Mutations in a nanobody against ribosomal protein bS6

The target was small ribosomal subunit protein bS6 from Aneurinibacillus aneurinilyticus.

Target sequence: MKCEFRIATCETGSLLVPYIIWGRLDQKEVNSMRKYEVMYILRPDLQEEATKANVERFSNVITEDGGEMEKVTEMGKKRLAYEIDDHREGFYVLMNFQSEPQAVNEMERLMKISDDVIRYLVVREDEK

Starting nanobody, numbered sequentially along the chain: EVQLVESGGGLVQAGGSLRLSCVASGIIDEISILAWYRQPPGNERDWVATILLSLKEYADSVKGRFTVSRDNAKNTLYLQMNSLEPEDTATYYCWDSETDIWGQGTLVTVSS

Structure prediction before any mutation:
Amino acid sequence: MKCEFRIATCETGSLLVPYIIWGRLDQKEVNSMRKYEVMYILRPDLQEEATKANVERFSNVITEDGGEMEKVTEMGKKRLAYEIDDHREGFYVLMNFQSEPQAVNEMERLMKISDDVIRYLVVREDEK
Amino acid sequence: EVQLVESGGGLVQAGGSLRLSCVASGIIDEISILAWYRQPPGNERDWVATILLSLKEYADSVKGRFTVSRDNAKNTLYLQMNSLEPEDTATYYCWDSETDIWGQGTLVTVSS
Repeated sequence: MKCEFRIATCETGSLLVPYIIWGRLDQKEVNSMRKYEVMYILRPDLQEEATKANVERFSNVITEDGGEMEKVTEMGKKRLAYEIDDHREGFYVLMNFQSEPQAVNEMERLMKISDDVIRYLVVREDEK
Repeated sequence: EVQLVESGGGLVQAGGSLRLSCVASGIIDEISILAWYRQPPGNERDWVATILLSLKEYADSVKGRFTVSRDNAKNTLYLQMNSLEPEDTATYYCWDSETDIWGQGTLVTVSS
């Protein structure tokens, strides 16, 4: 059995965060597949090989956790609506997939620490 | 070739609402990146909102008050503006990232 203790607090302007659960495999089984649409933007100065490696990396995060990748669209280099980190262009990638929330959380964690990702957005489609 | 035409601007009192429309006269791809900007009198053009499919993004100054949406069947981009303040007075423009095309703009004036 593997459980993590997590304690979080709600702060002014912060997201309310859940509670400590002593869980088993059962809690993992309660998480259901959700439909997600994700956009992320890569630095425009990446070489094609690095771009492809990022696309594969983030796709694998979803599929290795049992997610179902429905579509990956490499939109290519686009003008940004506003400047991000002194870039006026970025390489846009869309992903449409179904997964448990934990795969999306890991994907977001990896995107936040990546030097190649300058922006990302996530929408869970079952809310609308 | 895509052409963009904004409409729906006008005079409104503070606290009021308006809905702007931007109609494309060409085929805009479903995955096109579309945006709204505004240019206050005597100032530079500022980014307001961006939409890509279901993904929406807003400038901090309008977050919670403005909503961007699109109707692909009508080739139309919308901006719903609520709780308007005099500082929202500007000419509003729509923009298509793929073509870098701008509309002619529609003037919104918010009176106190």

All structures and effects on binding described here were computed, and none was measured.

The first design carried L53I in the nanobody's CDR2, where leucine had rested against target E37. The predicted effect was unfavorable for binding. Isoleucine only grazed target E37 and L94, while nanobody S54 and S97 each lost a hydrogen bond and I33 lost contact with target M75. Branching close to the backbone may have fitted poorly here and shifted the pose. The starting sequence remained the running best.

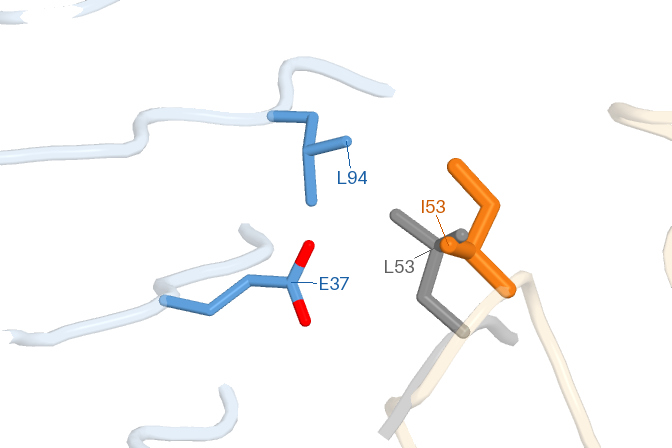
L53I beside target E37 and L94, with the old side chain in gray, the new one in orange and target residues in blue. In every panel, a dashed line is a polar contact in that particular model; the discussion ignores those that don't recur across predictions.

Next came S97N in CDR3, where serine had hydrogen-bonded to the backbone of target R79. Versus the running best, this variant was predicted to be a far stronger binder. Asparagine kept that bond and added another to R79 through its own backbone, and framework residue W47 gained contact with target A81. The longer amide probably seated the loop better along this target strand. S97N was carried forward into the running best.

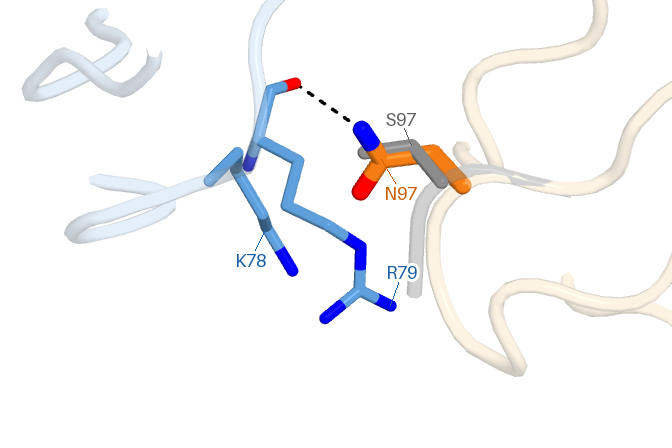
S97N with target K78 and R79.

The mutation L52F replaced a CDR2 leucine that lay against target M39 and M75. The variant was modelled as a much worse binder than the running best. Phenylalanine touched both methionines and also reached target L94, so the contacts alone did not explain the loss. A rigid aromatic ring may have been too bulky for this hydrophobic patch. Leucine was kept.

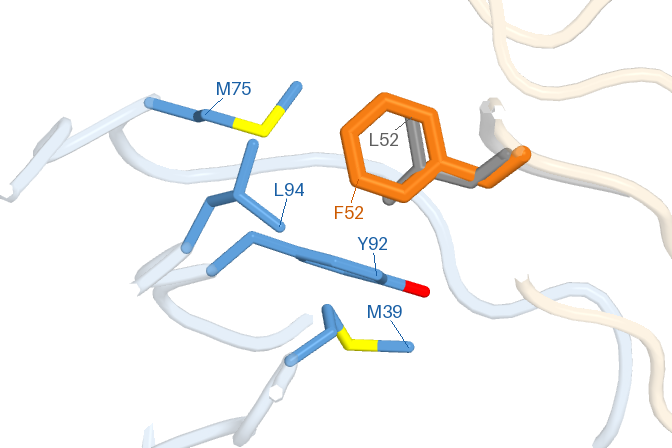
L52F among target M39, M75, Y92 and L94.

In CDR3, T99N changed a threonine that only brushed target R79. Its computed effect on binding was neutral. Asparagine made no lasting contact with the target, suggesting that this side chain contributed little. The backbone hydrogen bond from nanobody N97 to R79 also disappeared, so that bond alone was unlikely to account for the benefit of S97N. The running best was unchanged.

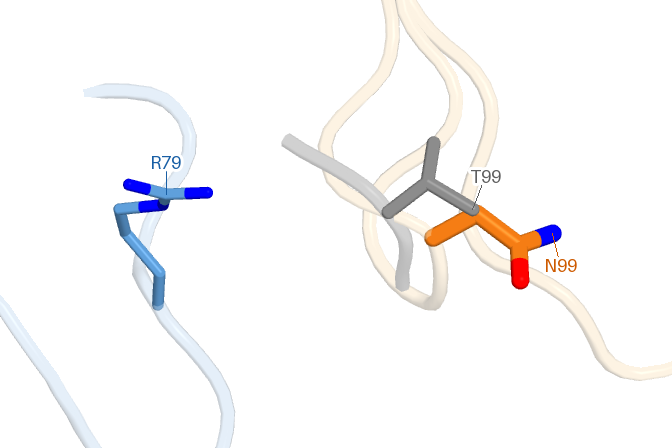
T99N near target R79.

The design with E57T altered a CDR2 glutamate that formed a salt bridge with target R119, hydrogen-bonded to Y82 and lay against both of them and L121. Compared with the running best, much weaker binding was predicted. Threonine still touched L121 and made a hydrogen bond to R119, but the salt bridge and the contacts with Y82 were gone. The site apparently needed a carboxylate with enough reach to engage arginine and tyrosine together. Glutamate stayed.

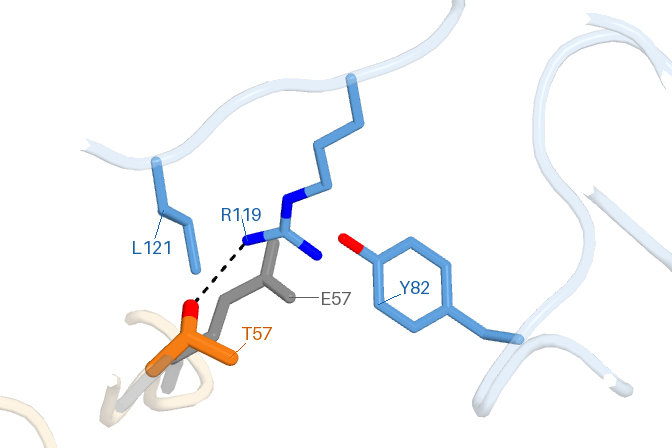
E57T with target Y82, R119 and L121.

W95M exchanged the tryptophan at the base of CDR3, which had been pressed against target R79 and A81. This variant was expected to bind the target far less well than the running best. Methionine made only glancing contact with R79, and nanobody N97 lost its backbone hydrogen bond and D100 its packing against that arginine. The broad indole ring probably both covered the target surface and supported the neighboring loop, which a thin, flexible chain could not do. The mutation was dropped.

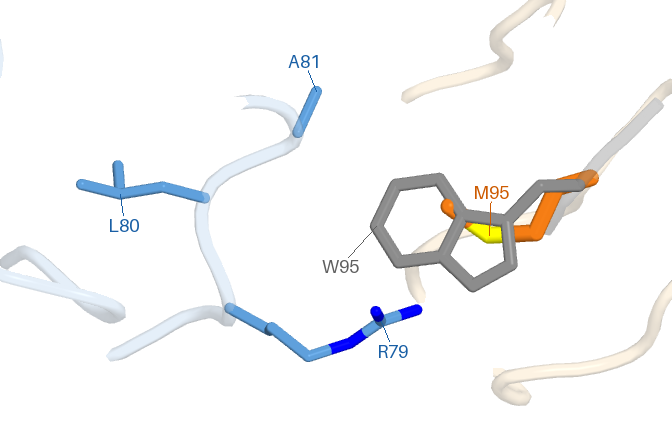
W95M beside target R79, L80 and A81.

The next mutation, D100W, fell on a CDR3 aspartate that lay against target R79 and formed a salt bridge with it. The modelled effect was unfavorable for binding. Tryptophan still packed against the arginine but could not pair with its charge, and R79 also lost its packing with nanobody W95 and its hydrogen bond to the N97 backbone. An aromatic surface seemed a poor substitute for the ion pair, and aspartate was retained.

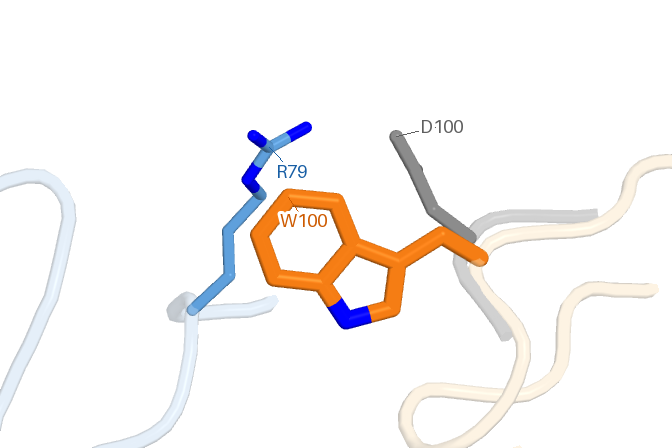
D100W against target R79.

D100G removed the same side chain, the salt-bridge partner of target R79, altogether. Versus the running best, this variant was predicted to be the weaker binder. Glycine had no stable contact with the target, and no other interactions were lost. Since both a very large residue and the smallest one fell short, the missing charge was a likelier cause than size. The running best stood.

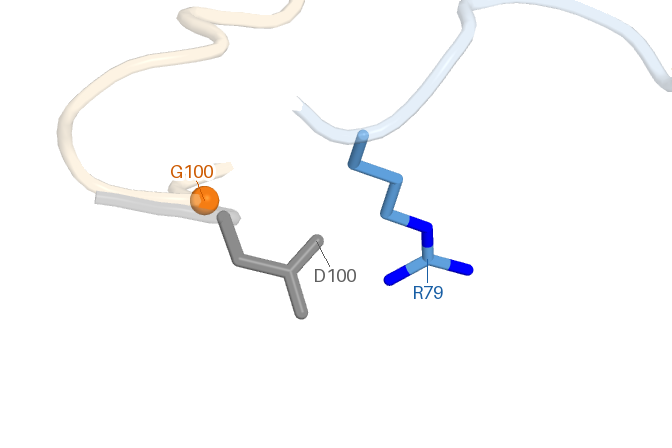
D100G near target R79.

With T99Q, a longer amide took the place of the CDR3 threonine that skimmed target R79. The variant was computed to be about as good a binder as the running best. Glutamine, like asparagine, found no steady partner on the target, as would be expected of a position at the margin of the interface. Threonine stayed in place.

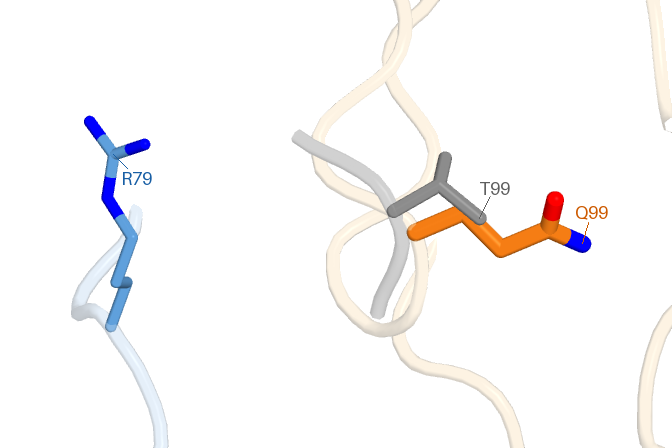
T99Q near target R79.

L55M changed a CDR2 leucine that sat on the target's sheet, touching E37, M39, L121 and V123. The mutation was predicted to be unfavorable for binding. Methionine kept all of these neighbors and added target V38, so the contacts gave no clear reason. Its unbranched chain may have filled the site less snugly, or had more freedom to lose on binding. It was not adopted.

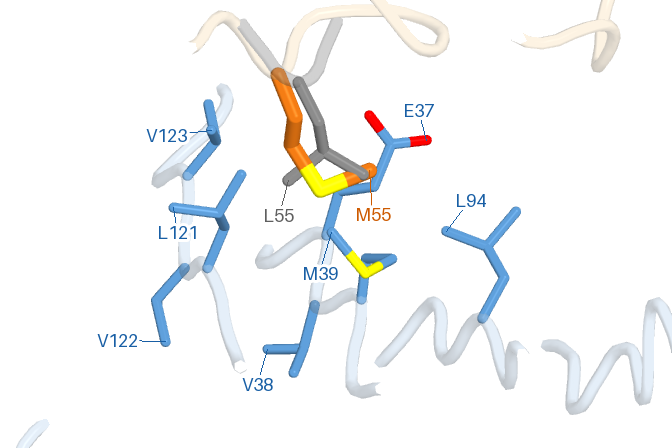
L55M with target E37, V38, M39, L121 and V123.

N97D put a carboxylate in place of the CDR3 amide of the running best, at a residue that made two hydrogen bonds with target R79. Against that design, the variant was modelled as a far weaker binder. Aspartate formed a salt bridge with target K78 but lost both bonds to R79, while nanobody W95 came away from target A81 and D100 no longer packed against R79. Serine and asparagine can donate a side-chain hydrogen bond to a backbone carbonyl, whereas charged aspartate cannot. That probably mattered more than the new ion pair, and asparagine was kept.

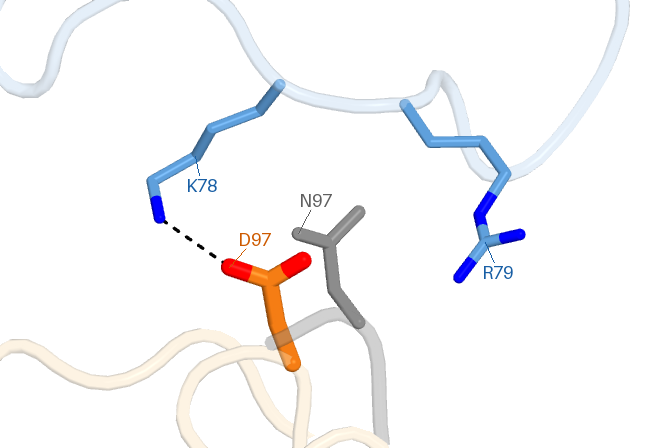
N97D with target K78 and R79.

In D100Q, the CDR3 aspartate paired with target R79 gave way to a neutral polar residue. The design was expected to be a worse binder than the running best. Glutamine hardly reached the arginine, and nanobody W95 lost its packing and N97 its backbone hydrogen bond there. Polarity alone evidently did not suffice: all three replacements lacked the negative charge, and all were predicted to weaken binding. Aspartate remained.

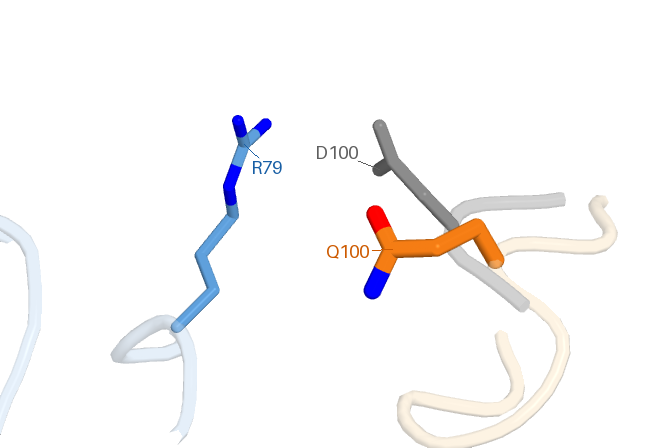
D100Q near target R79.

E57K reversed the charge of the CDR2 glutamate that engaged target Y82, R119 and L121. The computed effect on binding was strongly unfavorable. The variant could not be placed on the target with confidence, so its contacts could not be described. Lysine would have brought a positive charge close to R119, and together with E57T the result suggested that this site depended on an acidic partner. The mutation was set aside.

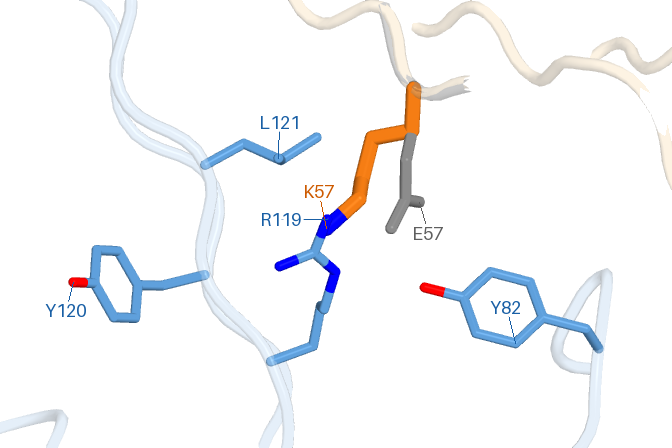
E57K laid onto the earlier design's pose, with target Y82, R119, Y120 and L121.

L53K placed a lysine at the CDR2 position where, in the running best, leucine touched target E37 and L94. Versus that design, the variant was predicted to be the stronger binder. Lysine no longer packed against L94, but it lay along E37 and formed a salt bridge with it. Its hydrocarbon stem probably preserved some of leucine's packing while its amino group complemented the glutamate, something neither leucine nor isoleucine could offer. The design carrying S97N and L53K became the running best.

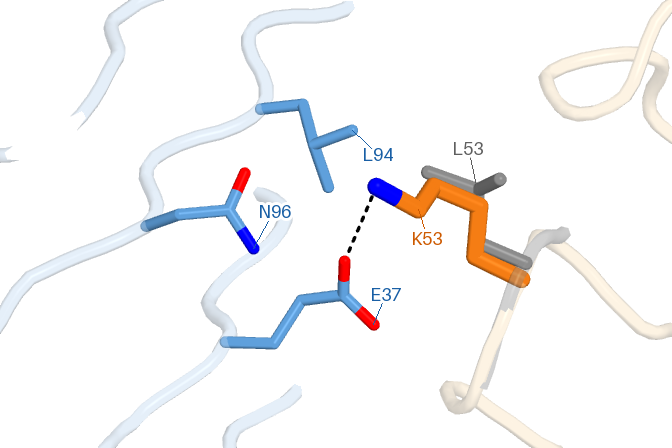
L53K with target E37, L94 and N96.

On this background, L55I replaced a CDR2 leucine that now contacted target E37, V38, M39, L121, V122 and V123. The variant was modelled as binding the target about as well as the running best. Isoleucine kept all of these contacts except the one with V122. The largely hydrophobic patch seemed to accept either branched isomer, and with nothing gained, leucine was retained.

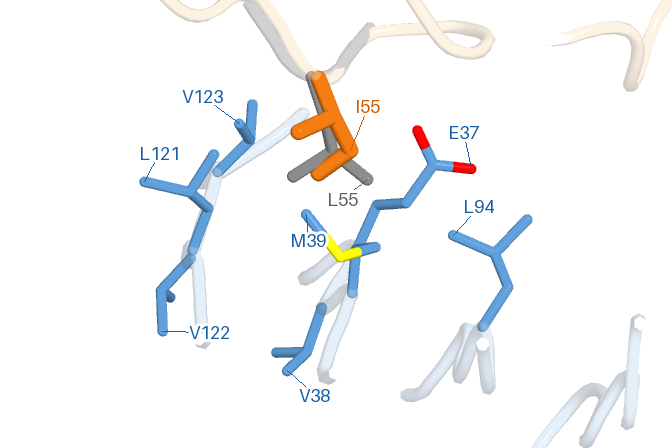
L55I with target E37, V38, M39, L121, V122 and V123.

L55N substituted a polar residue of similar size for the same leucine, which spanned the target strands bearing M39 and L121. The predicted effect was unfavorable for binding. Asparagine hydrogen-bonded to target E37 through both backbone and side chain and still touched M39 and L121, but it lost V38, V122 and V123. Nanobody S54 traded its side-chain bond to E37 for one to target E125, while I33 and K53 gained contact with target K78 and L94, respectively. These additions apparently did not repay the lost hydrophobic packing, and the running best stood.

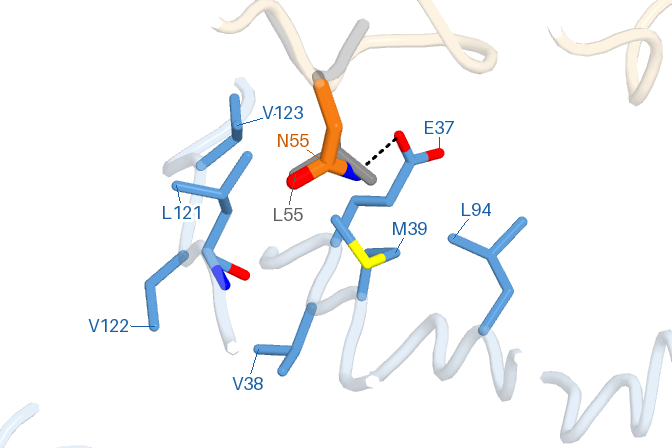
L55N with target E37, V38, M39, L121, V122 and V123.

L55V shortened the leucine on that patch of target sheet by one carbon. Compared with the running best, about equal binding was expected. Valine held on to target E37, M39, L121 and V123 but not V38 or V122. Meanwhile nanobody L52 and K53 gained contact with target L94, and I33 with K78. Taken together, the variants at position 55 suggested that a branched, nonpolar side chain mattered more than its exact size. Leucine again stayed.

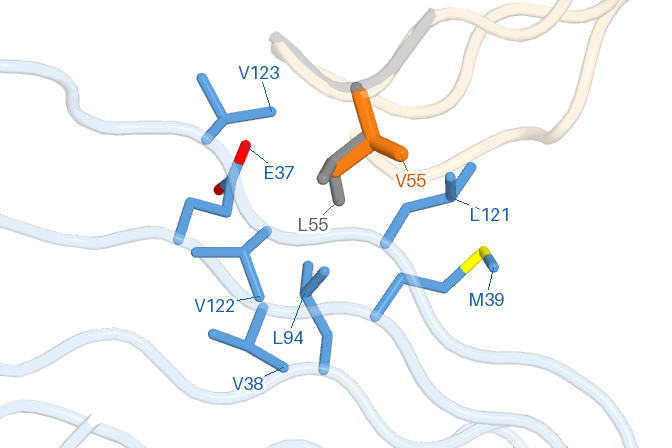
L55V with target E37, V38, M39, L121, V122 and V123.

The design with L52E introduced an acid in place of the CDR2 leucine nestled against target M39 and M75. It was predicted to be a far worse binder than the running best. Glutamate left both methionines, touched target L94 and came close to the like charge of target E37, while nanobody S54 lost its backbone hydrogen bond to E37. Repulsion and lost hydrophobic contact probably both contributed. Given the result with phenylalanine, the site seemed selective for shape as well as polarity. Leucine was kept.

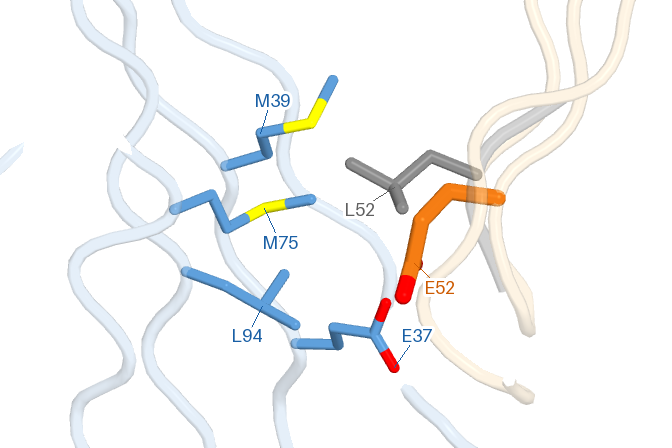
L52E among target E37, M39, M75 and L94.

T99D gave a negative charge to the CDR3 position where threonine lightly touched target R79. The computed effect was neutral for binding. Aspartate also just grazed the arginine and formed no salt bridge. Elsewhere, nanobody I33 gained contact with target K78 and L55 lost contact with V38. An opposite charge nearby seemed to be of little use without the geometry for pairing, and the mutation was not carried forward.

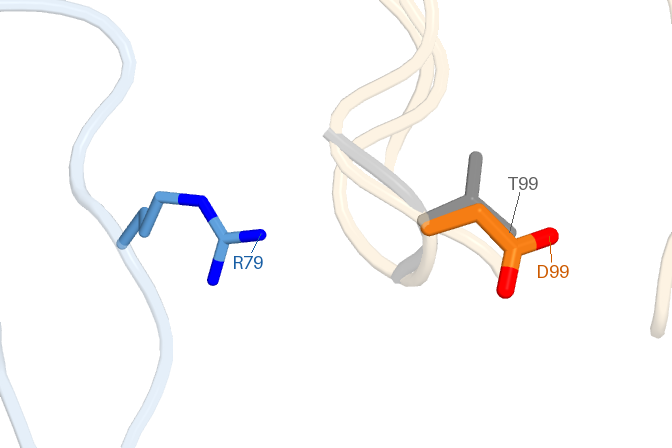
T99D near target R79.

The best design overall carried S97N and L53K. Its interface was modelled with confidence, and it was predicted to bind far better than the starting nanobody.

Final sequence: EVQLVESGGGLVQAGGSLRLSCVASGIIDEISILAWYRQPPGNERDWVATILKSLKEYADSVKGRFTVSRDNAKNTLYLQMNSLEPEDTATYYCWDNETDIWGQGTLVTVSS

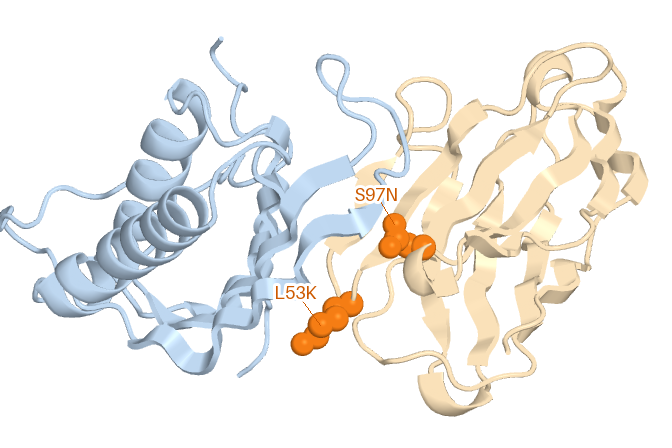
The whole final complex, with the target in pale blue, the nanobody in pale orange and the side chains changed by L53K and S97N as orange spheres.

For this target, the predictions favored a hydrophobic center bordered by well-placed charges. In CDR2, that meant leucine at position 52 against target M39 and M75, and leucine, isoleucine or valine at 55 against M39, L121 and V123. Beside them, lysine at 53 paired with target E37, and glutamate at 57 engaged R119 and Y82. In CDR3, the predictions favored tryptophan at 95 over target R79 and A81, asparagine at 97 to hydrogen-bond with the R79 backbone, and aspartate at 100 to pair with its charge. Position 99 tolerated every polar residue tried. Nanobody I33, Y37, W47, S54 and E98 also contacted the target but were never varied, so their requirements remained untested.

The predictions argued most strongly against an aromatic ring or an acid at 52, threonine or lysine at 57, methionine at 95 and aspartate at 97. They also disfavored isoleucine at 53, methionine or asparagine at 55, and removal of the charge at 100. A new contact or salt bridge was no guarantee of better predicted binding, particularly when it came at the expense of existing hydrophobic packing or hydrogen bonds to the target's backbone.